Student: The target is a pentapeptide repeat-containing protein from Okeania sp. SIO2B3, possibly just one domain of it.

Target sequence: MDANELLQRYSAGERNFTGINLKGANISGSNPMEDIFVFDVDLSEINLSGSDLTGAILAGANLSGANFSNANLSRSDLSHCNLTNVNLSYVNLSYACLDVAKFWNTDLSNTQLYCASIIQTQLAKTLVLGAKNFRTVDWTGTKMTNIVLDDGTIINCDHDW

Starting minibinder: MAERVIRRLRKLELFKEYGDEALEYAKKIVELEEEFFEAIKEGNEEKAKKKHGKKRFVVRQLMKKFPDEVVDAVFEVIREVKQELR

What is the site like?

Tutor: It is mostly loops, mixing exposed hydrophobic residues such as Phe37, Phe39, Tyr95 and Ile119 with acidic ones such as Asp77, Asp99 and Asp138. The binder meets it with helices 3, 4 and 5. All structures and binding effects here are a model's predictions, not measurements.

Student: Good or bad for binding: Glu33→Tyr, Phe57→Leu, Asp72→Arg and Gln83→Arg together?

Tutor: Predicted to be very bad. Binder Tyr33 gains hydrogen bonds to target Asp138 and Thr140, and Arg83 one to the Arg135 backbone. But Leu57 loses target Pro32, and Arg72, on helix 5, loses the aspartate's hydrogen bonds to Tyr95 and Tyr114. The losses may outweigh the gains, though no single mutation can be blamed.

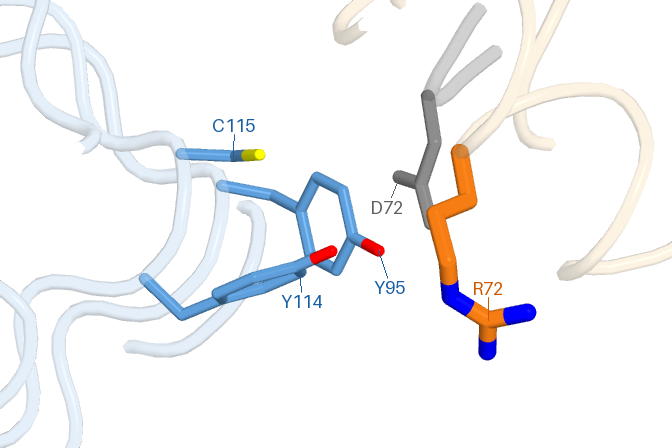
Asp72→Arg near target Tyr95 and Tyr114, with the old side chain gray, the new one orange and target residues blue. Here and below, any dashes link polar atoms that lie close in one sampled model; the text follows the consensus of the predictions, so the two can differ.

Student: Predict the outcome of Lys49→Leu on complex formation.

Tutor: Complex formation is predicted to be favoured. On helix 4, the lysine touches only target Phe39, whereas leucine nestles against target Phe37, Phe39 and His80. An uncharged, greasy side chain probably suits this aromatic patch better. The variant becomes the parent sequence.

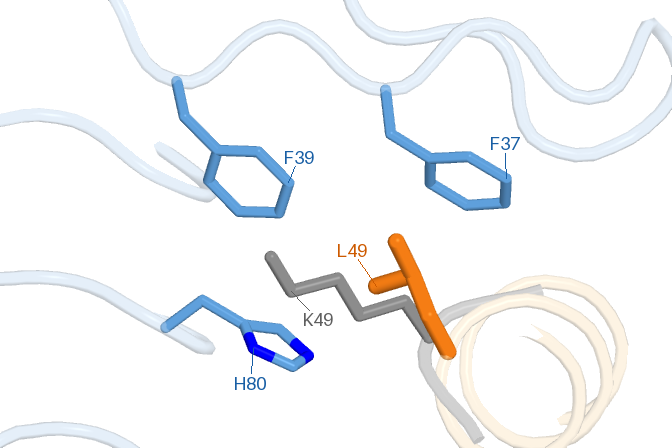
Lys49→Leu beside target Phe37, Phe39 and His80.

Student: Can you tell me whether Phe37→Leu, Asp68→Met, Asp72→Met and Arg79→Trp improve or worsen binding?

Tutor: They are expected to worsen it greatly, and no reliable complex emerges. In the parent, binder Asp68 pairs with target Arg75, Asp72 hydrogen-bonds to Tyr95 and Tyr114, and Arg79 to the Thr136 backbone. Making all three hydrophobic plausibly strips helix 5 of polar anchors, while binder position 37 also loses its ring.

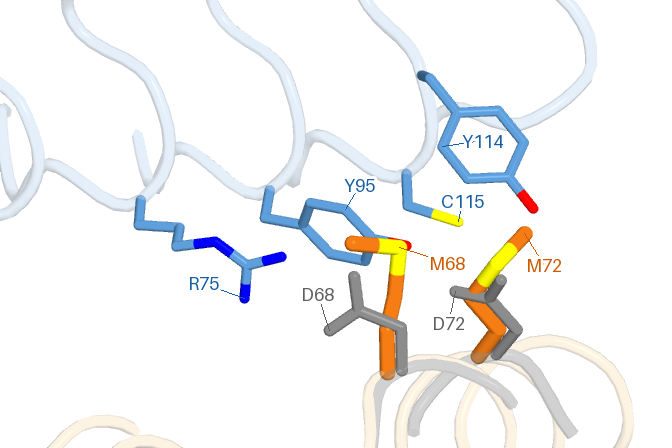
Asp72→Met and Asp68→Met near target Arg75, Tyr95 and Tyr114, with the variant laid onto the parent's pose.

Student: Would swapping the parent for a variant with Phe37→Tyr, Lys54→Leu, Phe57→Glu and Asp72→Glu improve our hit?

Tutor: No, a large predicted setback, with no dependable pose. Binder Leu54 cannot keep the lysine's salt bridge to target Asp35, and Glu57 puts a charge where a ring lay against Met33. Either could hurt, as could the subtler changes at 37 and 72.

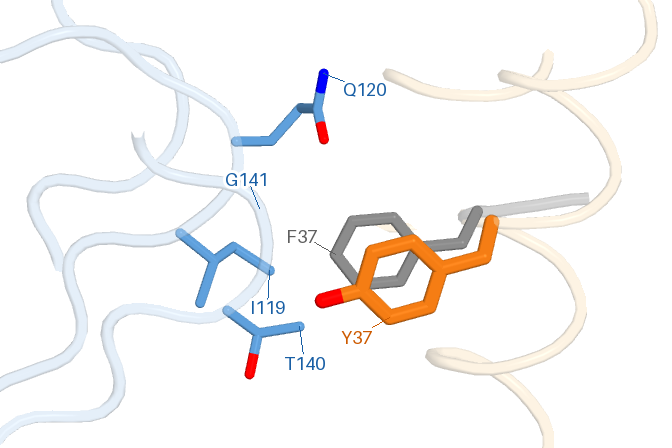
Phe37→Tyr near target Ile119, Gln120 and Thr140, with the variant laid onto the parent's pose.

Student: Is Phe37→Tyr alone good or bad for binding?

Tutor: Bad, by the prediction. This helix 3 phenylalanine rests on target Ile119, Gln120 and Thr140. Tyrosine keeps the latter two but loses Ile119, although binder Ile40 now reaches Gln120. The added hydroxyl may shift the ring off its most hydrophobic partner.

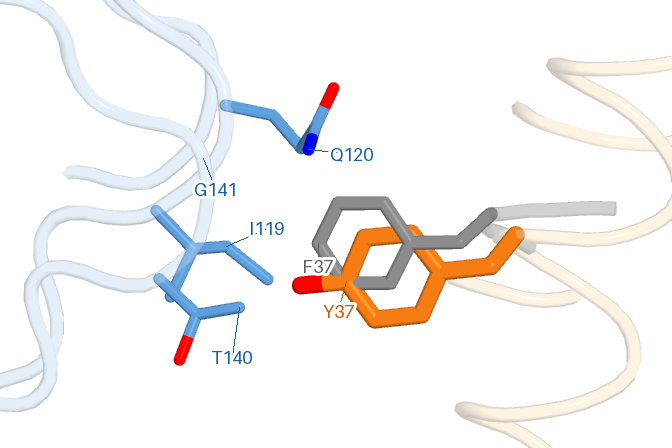
Phe37→Tyr beside target Ile119, Gln120 and Thr140.

Student: What happens to complex formation with Phe36→Trp, Arg56→Leu, Phe57→Trp and Phe75→Tyr?

Tutor: It is predicted to be strongly disfavoured, leaving the binder's placement uncertain. Binder Arg56, on helix 4, forms a salt bridge with target Asp77 and a hydrogen bond with Ser79, and leucine can make neither. The three enlarged rings may also crowd surfaces where the phenylalanines already fit.

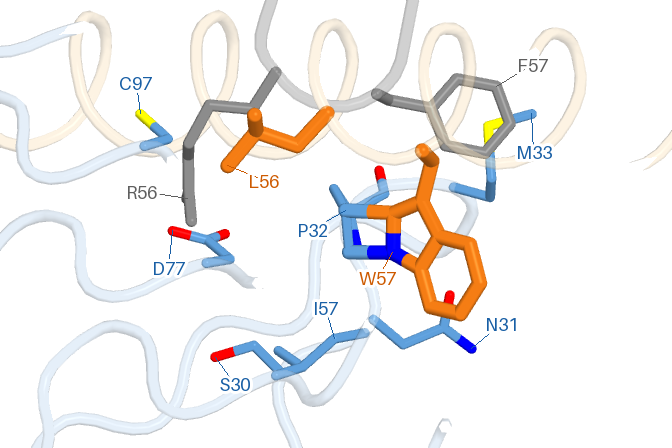
Arg56→Leu and Phe57→Trp near target Pro32, Met33, Asp77 and Cys97.

Student: Does Lys50→Arg improve or worsen binding?

Tutor: Neither; it looks neutral in the model. Both side chains reach from helix 4 to lie against target Asp35, so charge and contact are preserved. Elsewhere, binder Arg86 loses a hydrogen bond to the Asp160 backbone, at little apparent cost. The parent stays.

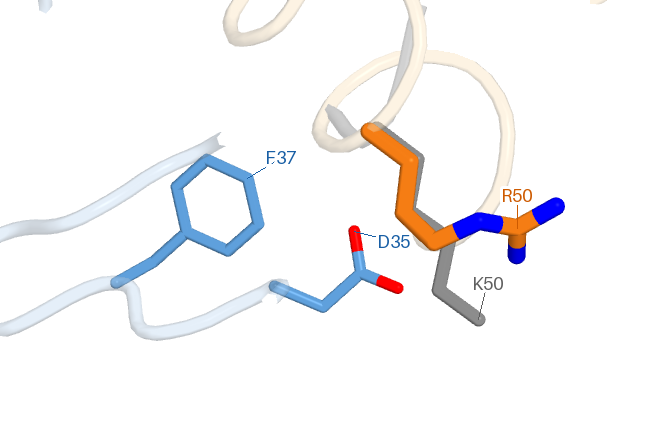
Lys50→Arg near target Asp35 and Phe37.

Student: Would Phe37→Tyr, Lys55→Arg, Arg56→Lys and Arg86→Trp give us a better hit?

Tutor: No, the prediction is far worse, with no trustworthy arrangement. Tyr37 is already unfavourable alone. Binder Lys56 keeps the charge but may not reproduce arginine's hold on target Asp77 and Ser79, and Trp86 gives up a salt bridge to Asp160. The original Lys55 only grazes the target.

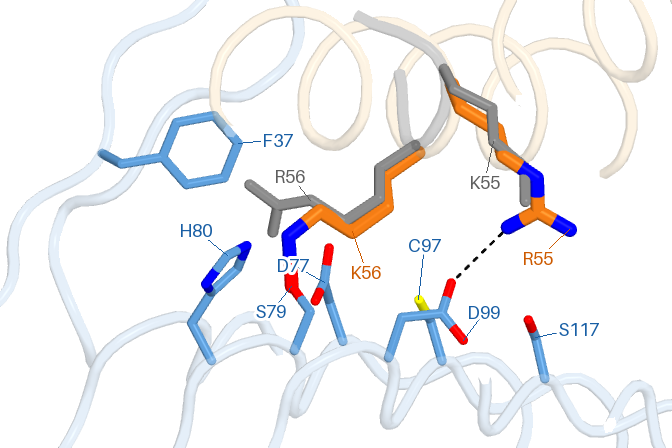
Arg56→Lys and Lys55→Arg near target Asp77, Ser79 and Asp99.

Student: Good or bad: Phe36→Trp, Phe37→Leu, Lys54→Glu and Arg79→Met?

Tutor: Very bad in the prediction, which settles on no clear pose. Both helix 3 rings covering target Ile119 and Gln120 change size, and binder Glu54 would put a negative charge by target Asp35. Poor fit and repulsion are plausible causes. Met79 also forfeits the hydrogen bond to Thr136.

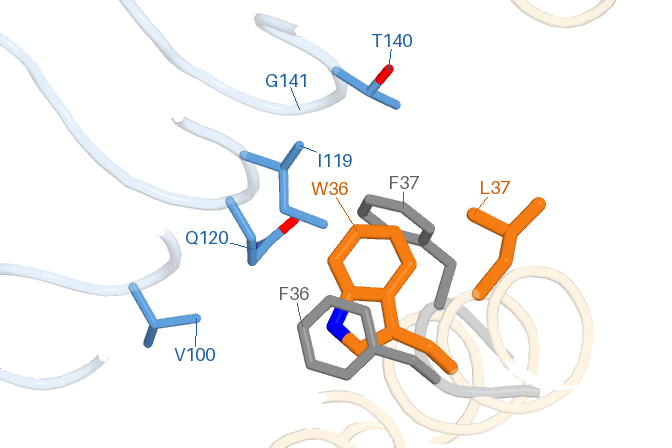
Phe36→Trp and Phe37→Leu near target Ile119 and Gln120, with the variant laid onto the parent's pose.

Student: Predict how Glu33→Lys affects complex formation.

Tutor: It is predicted to leave it about the same. On helix 3, the glutamate sits near the like-charged target Asp138. Lysine turns that into a salt bridge and adds a hydrogen bond to Thr140. The contacts look better, so they don't explain the flat result, and the mutation is not kept.

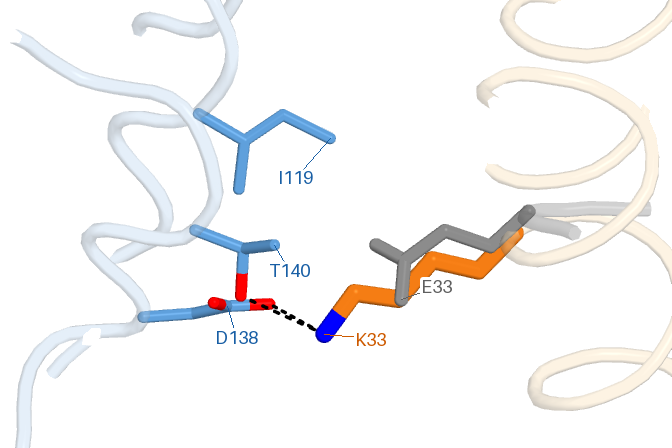
Glu33→Lys beside target Asp138 and Thr140.

Student: Can you tell me whether Lys50→Ile, Arg79→Met, Lys82→Arg and Gln83→Glu help or hurt binding?

Tutor: They are expected to hurt it. Binder Ile50 still touches target Asp35, and Arg82 keeps the salt bridge to Asp138. But Met79 trades the Thr136 backbone hydrogen bond for contact with Asp138, and Glu83 lets go of Trp161. With Arg86 also losing its Asp160 hydrogen bond, the binder's C-terminal end probably loosens.

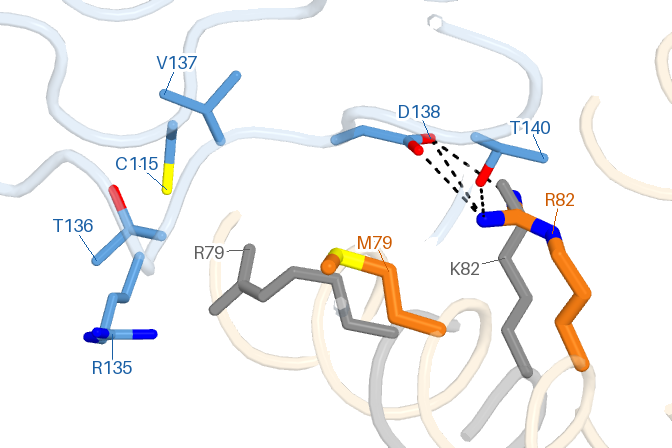
Arg79→Met and Lys82→Arg near target Thr136, Asp138 and Thr140.

Student: Would swapping the parent for the Gln83→His variant improve our hit?

Tutor: No, it is a lateral change in the model. Near the end of helix 5, histidine still leans on target Trp161 but loses glutamine's hydrogen bond to its backbone. That bond seems dispensable here. The parent is unchanged.

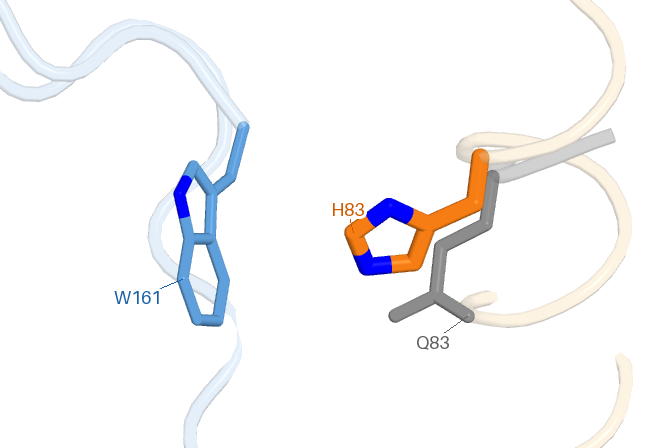
Gln83→His beside target Trp161.

Student: Are Glu33→Asn, Ile40→Glu, Leu49→Tyr and Asp72→Val good or bad for binding?

Tutor: Predicted to be very bad, with no convincing complex. Binder Val72 cannot hydrogen-bond to target Tyr95 and Tyr114, and Tyr49 brings a larger, more polar group to leucine's aromatic patch. These seem likelier causes than the changes at 33 and 40, which have little hold on the target.

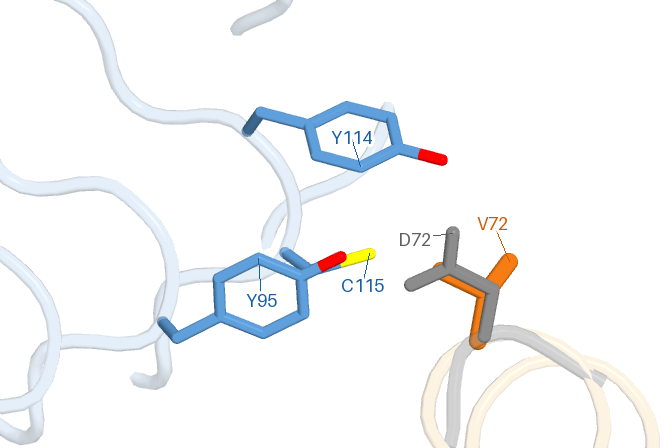
Asp72→Val near target Tyr95 and Tyr114.

Student: What do Leu49→His, Phe57→Leu, Val71→Met and Asp72→Ile do to complex formation?

Tutor: It is predicted to be heavily disfavoured, and the pose is unresolved. Binder His49 is more polar than the leucine against target Phe37 and Phe39, and Leu57 offers Met33 a smaller surface. Met71 and Ile72 both alter the contact with Tyr95, so several patches may suffer at once.

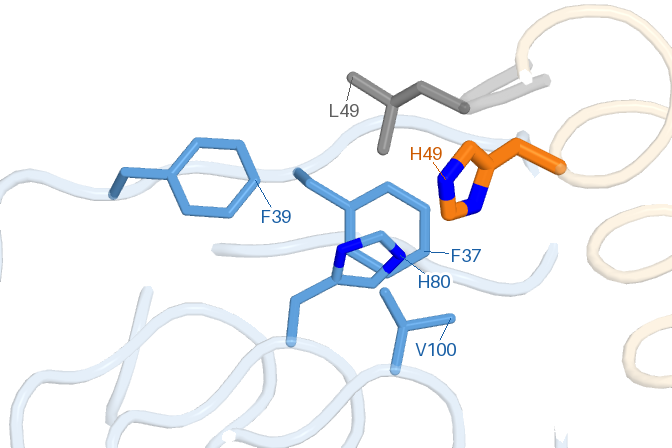
Leu49→His near target Phe37, Phe39 and His80.

Student: Do Arg60→His, Phe75→Leu, Arg79→Met and Gln83→His improve or worsen binding?

Tutor: They improve predicted binding, making this the new parent sequence. On helix 4, binder His60 exchanges arginine's bonds to the target backbone for a hydrogen bond to Asp77. On helix 5, Leu75 keeps target Tyr95 but leaves Cys115, which Met79 now covers along with Asp138. His83 hydrogen-bonds to the backbones of Thr136 and Trp161, taking over Arg79's former partner. Binder Met63, Val71 and Asp72 lose interactions with Tyr95, while Met63 and Asp68 settle against Arg75. Since His83 alone is neutral and Met79 also appears in poorer variants, the mutations may work together, but none can be credited individually.

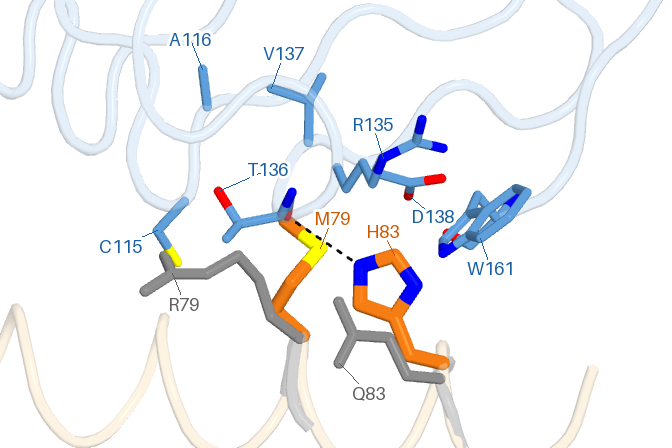
Arg79→Met and Gln83→His near target Cys115, Thr136, Asp138 and Trp161, with the old binder laid onto the new pose.

Student: Would swapping this parent for a variant with Phe36→Leu, Phe57→Tyr, Asp68→Asn and Leu75→Phe improve our hit?

Tutor: No, a major predicted setback, without a credible pose. Binder Leu36 offers less surface to target Ile119 and Gln120, Tyr57 adds a hydroxyl near Met33, and Asn68 removes the charge that pairs with Arg75. Phe75, though accommodated earlier, might now compete with Met79 for room.

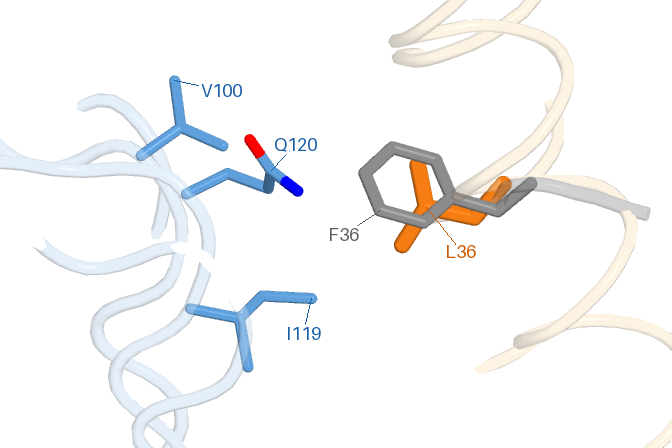
Phe36→Leu near target Val100, Ile119 and Gln120.

Student: Good or bad for binding: Leu49→Tyr, Lys54→Val, Phe57→Leu and Glu76→Ala?

Tutor: Bad, according to the model. Binder Tyr49 touches target Phe37 and His80 but loses Phe39, and Ala76 gives up glutamate's hydrogen bond to Tyr95 and most of its contact with both tyrosines. Those losses are the likelier causes, since Leu57 still meets Met33, even adding Pro32, and Lys54 was only brushing the target.

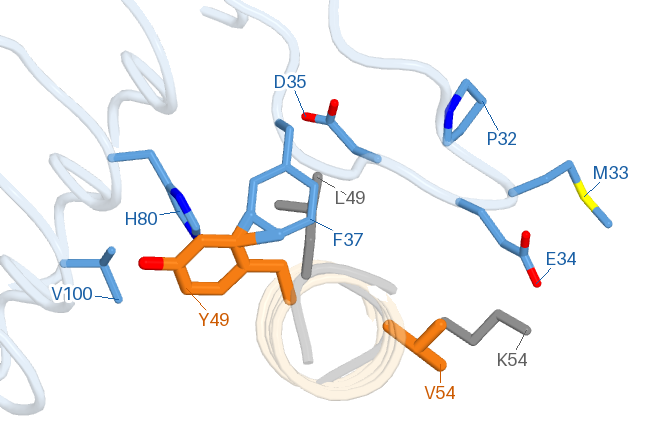
Leu49→Tyr and Lys54→Val near target Asp35, Phe37 and His80.

Student: Which design comes out best overall?

Tutor: The one carrying Lys49→Leu, Arg60→His, Phe75→Leu, Arg79→Met and Gln83→His. It is predicted to bind better than the start, with a confidently modelled interface.

Final sequence: MAERVIRRLRKLELFKEYGDEALEYAKKIVELEEEFFEAIKEGNEEKALKKHGKKRFVVHQLMKKFPDEVVDAVLEVIMEVKHELR

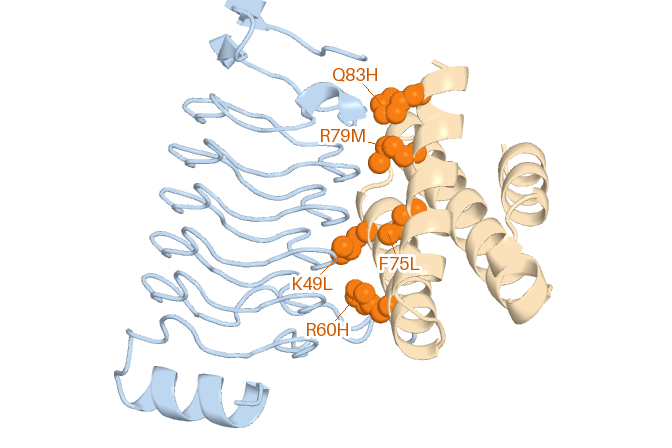
The final complex, with the target pale blue, the binder pale orange and the side chains that differ from the start as orange spheres.

Student: So what does this target want from a binder?

Tutor: The predictions favour hydrophobic patches joined by well-placed polar contacts. The clearest evidence is for leucine at binder position 49, against target Phe37 and Phe39, and phenylalanine rather than tyrosine at 37, against Ile119.

The rest is inferred from contacts and combined mutations. On helices 3 and 4, the predictions favour binder Phe36 on target Ile119, Phe57 on Met33, Arg56 and His60 at Asp77, and His52 at Asp99. On helix 5, they favour acidic residues at 68 and 72 facing target Arg75, Glu76 bonding to Tyr95, and Lys82 pairing with Asp138. Nonpolar Leu75 and Met79 cover Tyr95 and Cys115, with His83 holding the target backbone nearby.

They argue against stripping helix 5 of its acidic side chains, replacing Arg56, or resizing the phenylalanines at 36, 37 and 57, although those changes mostly come in groups. Nor is an extra salt bridge enough by itself: lysine at binder position 33 makes one with no predicted gain.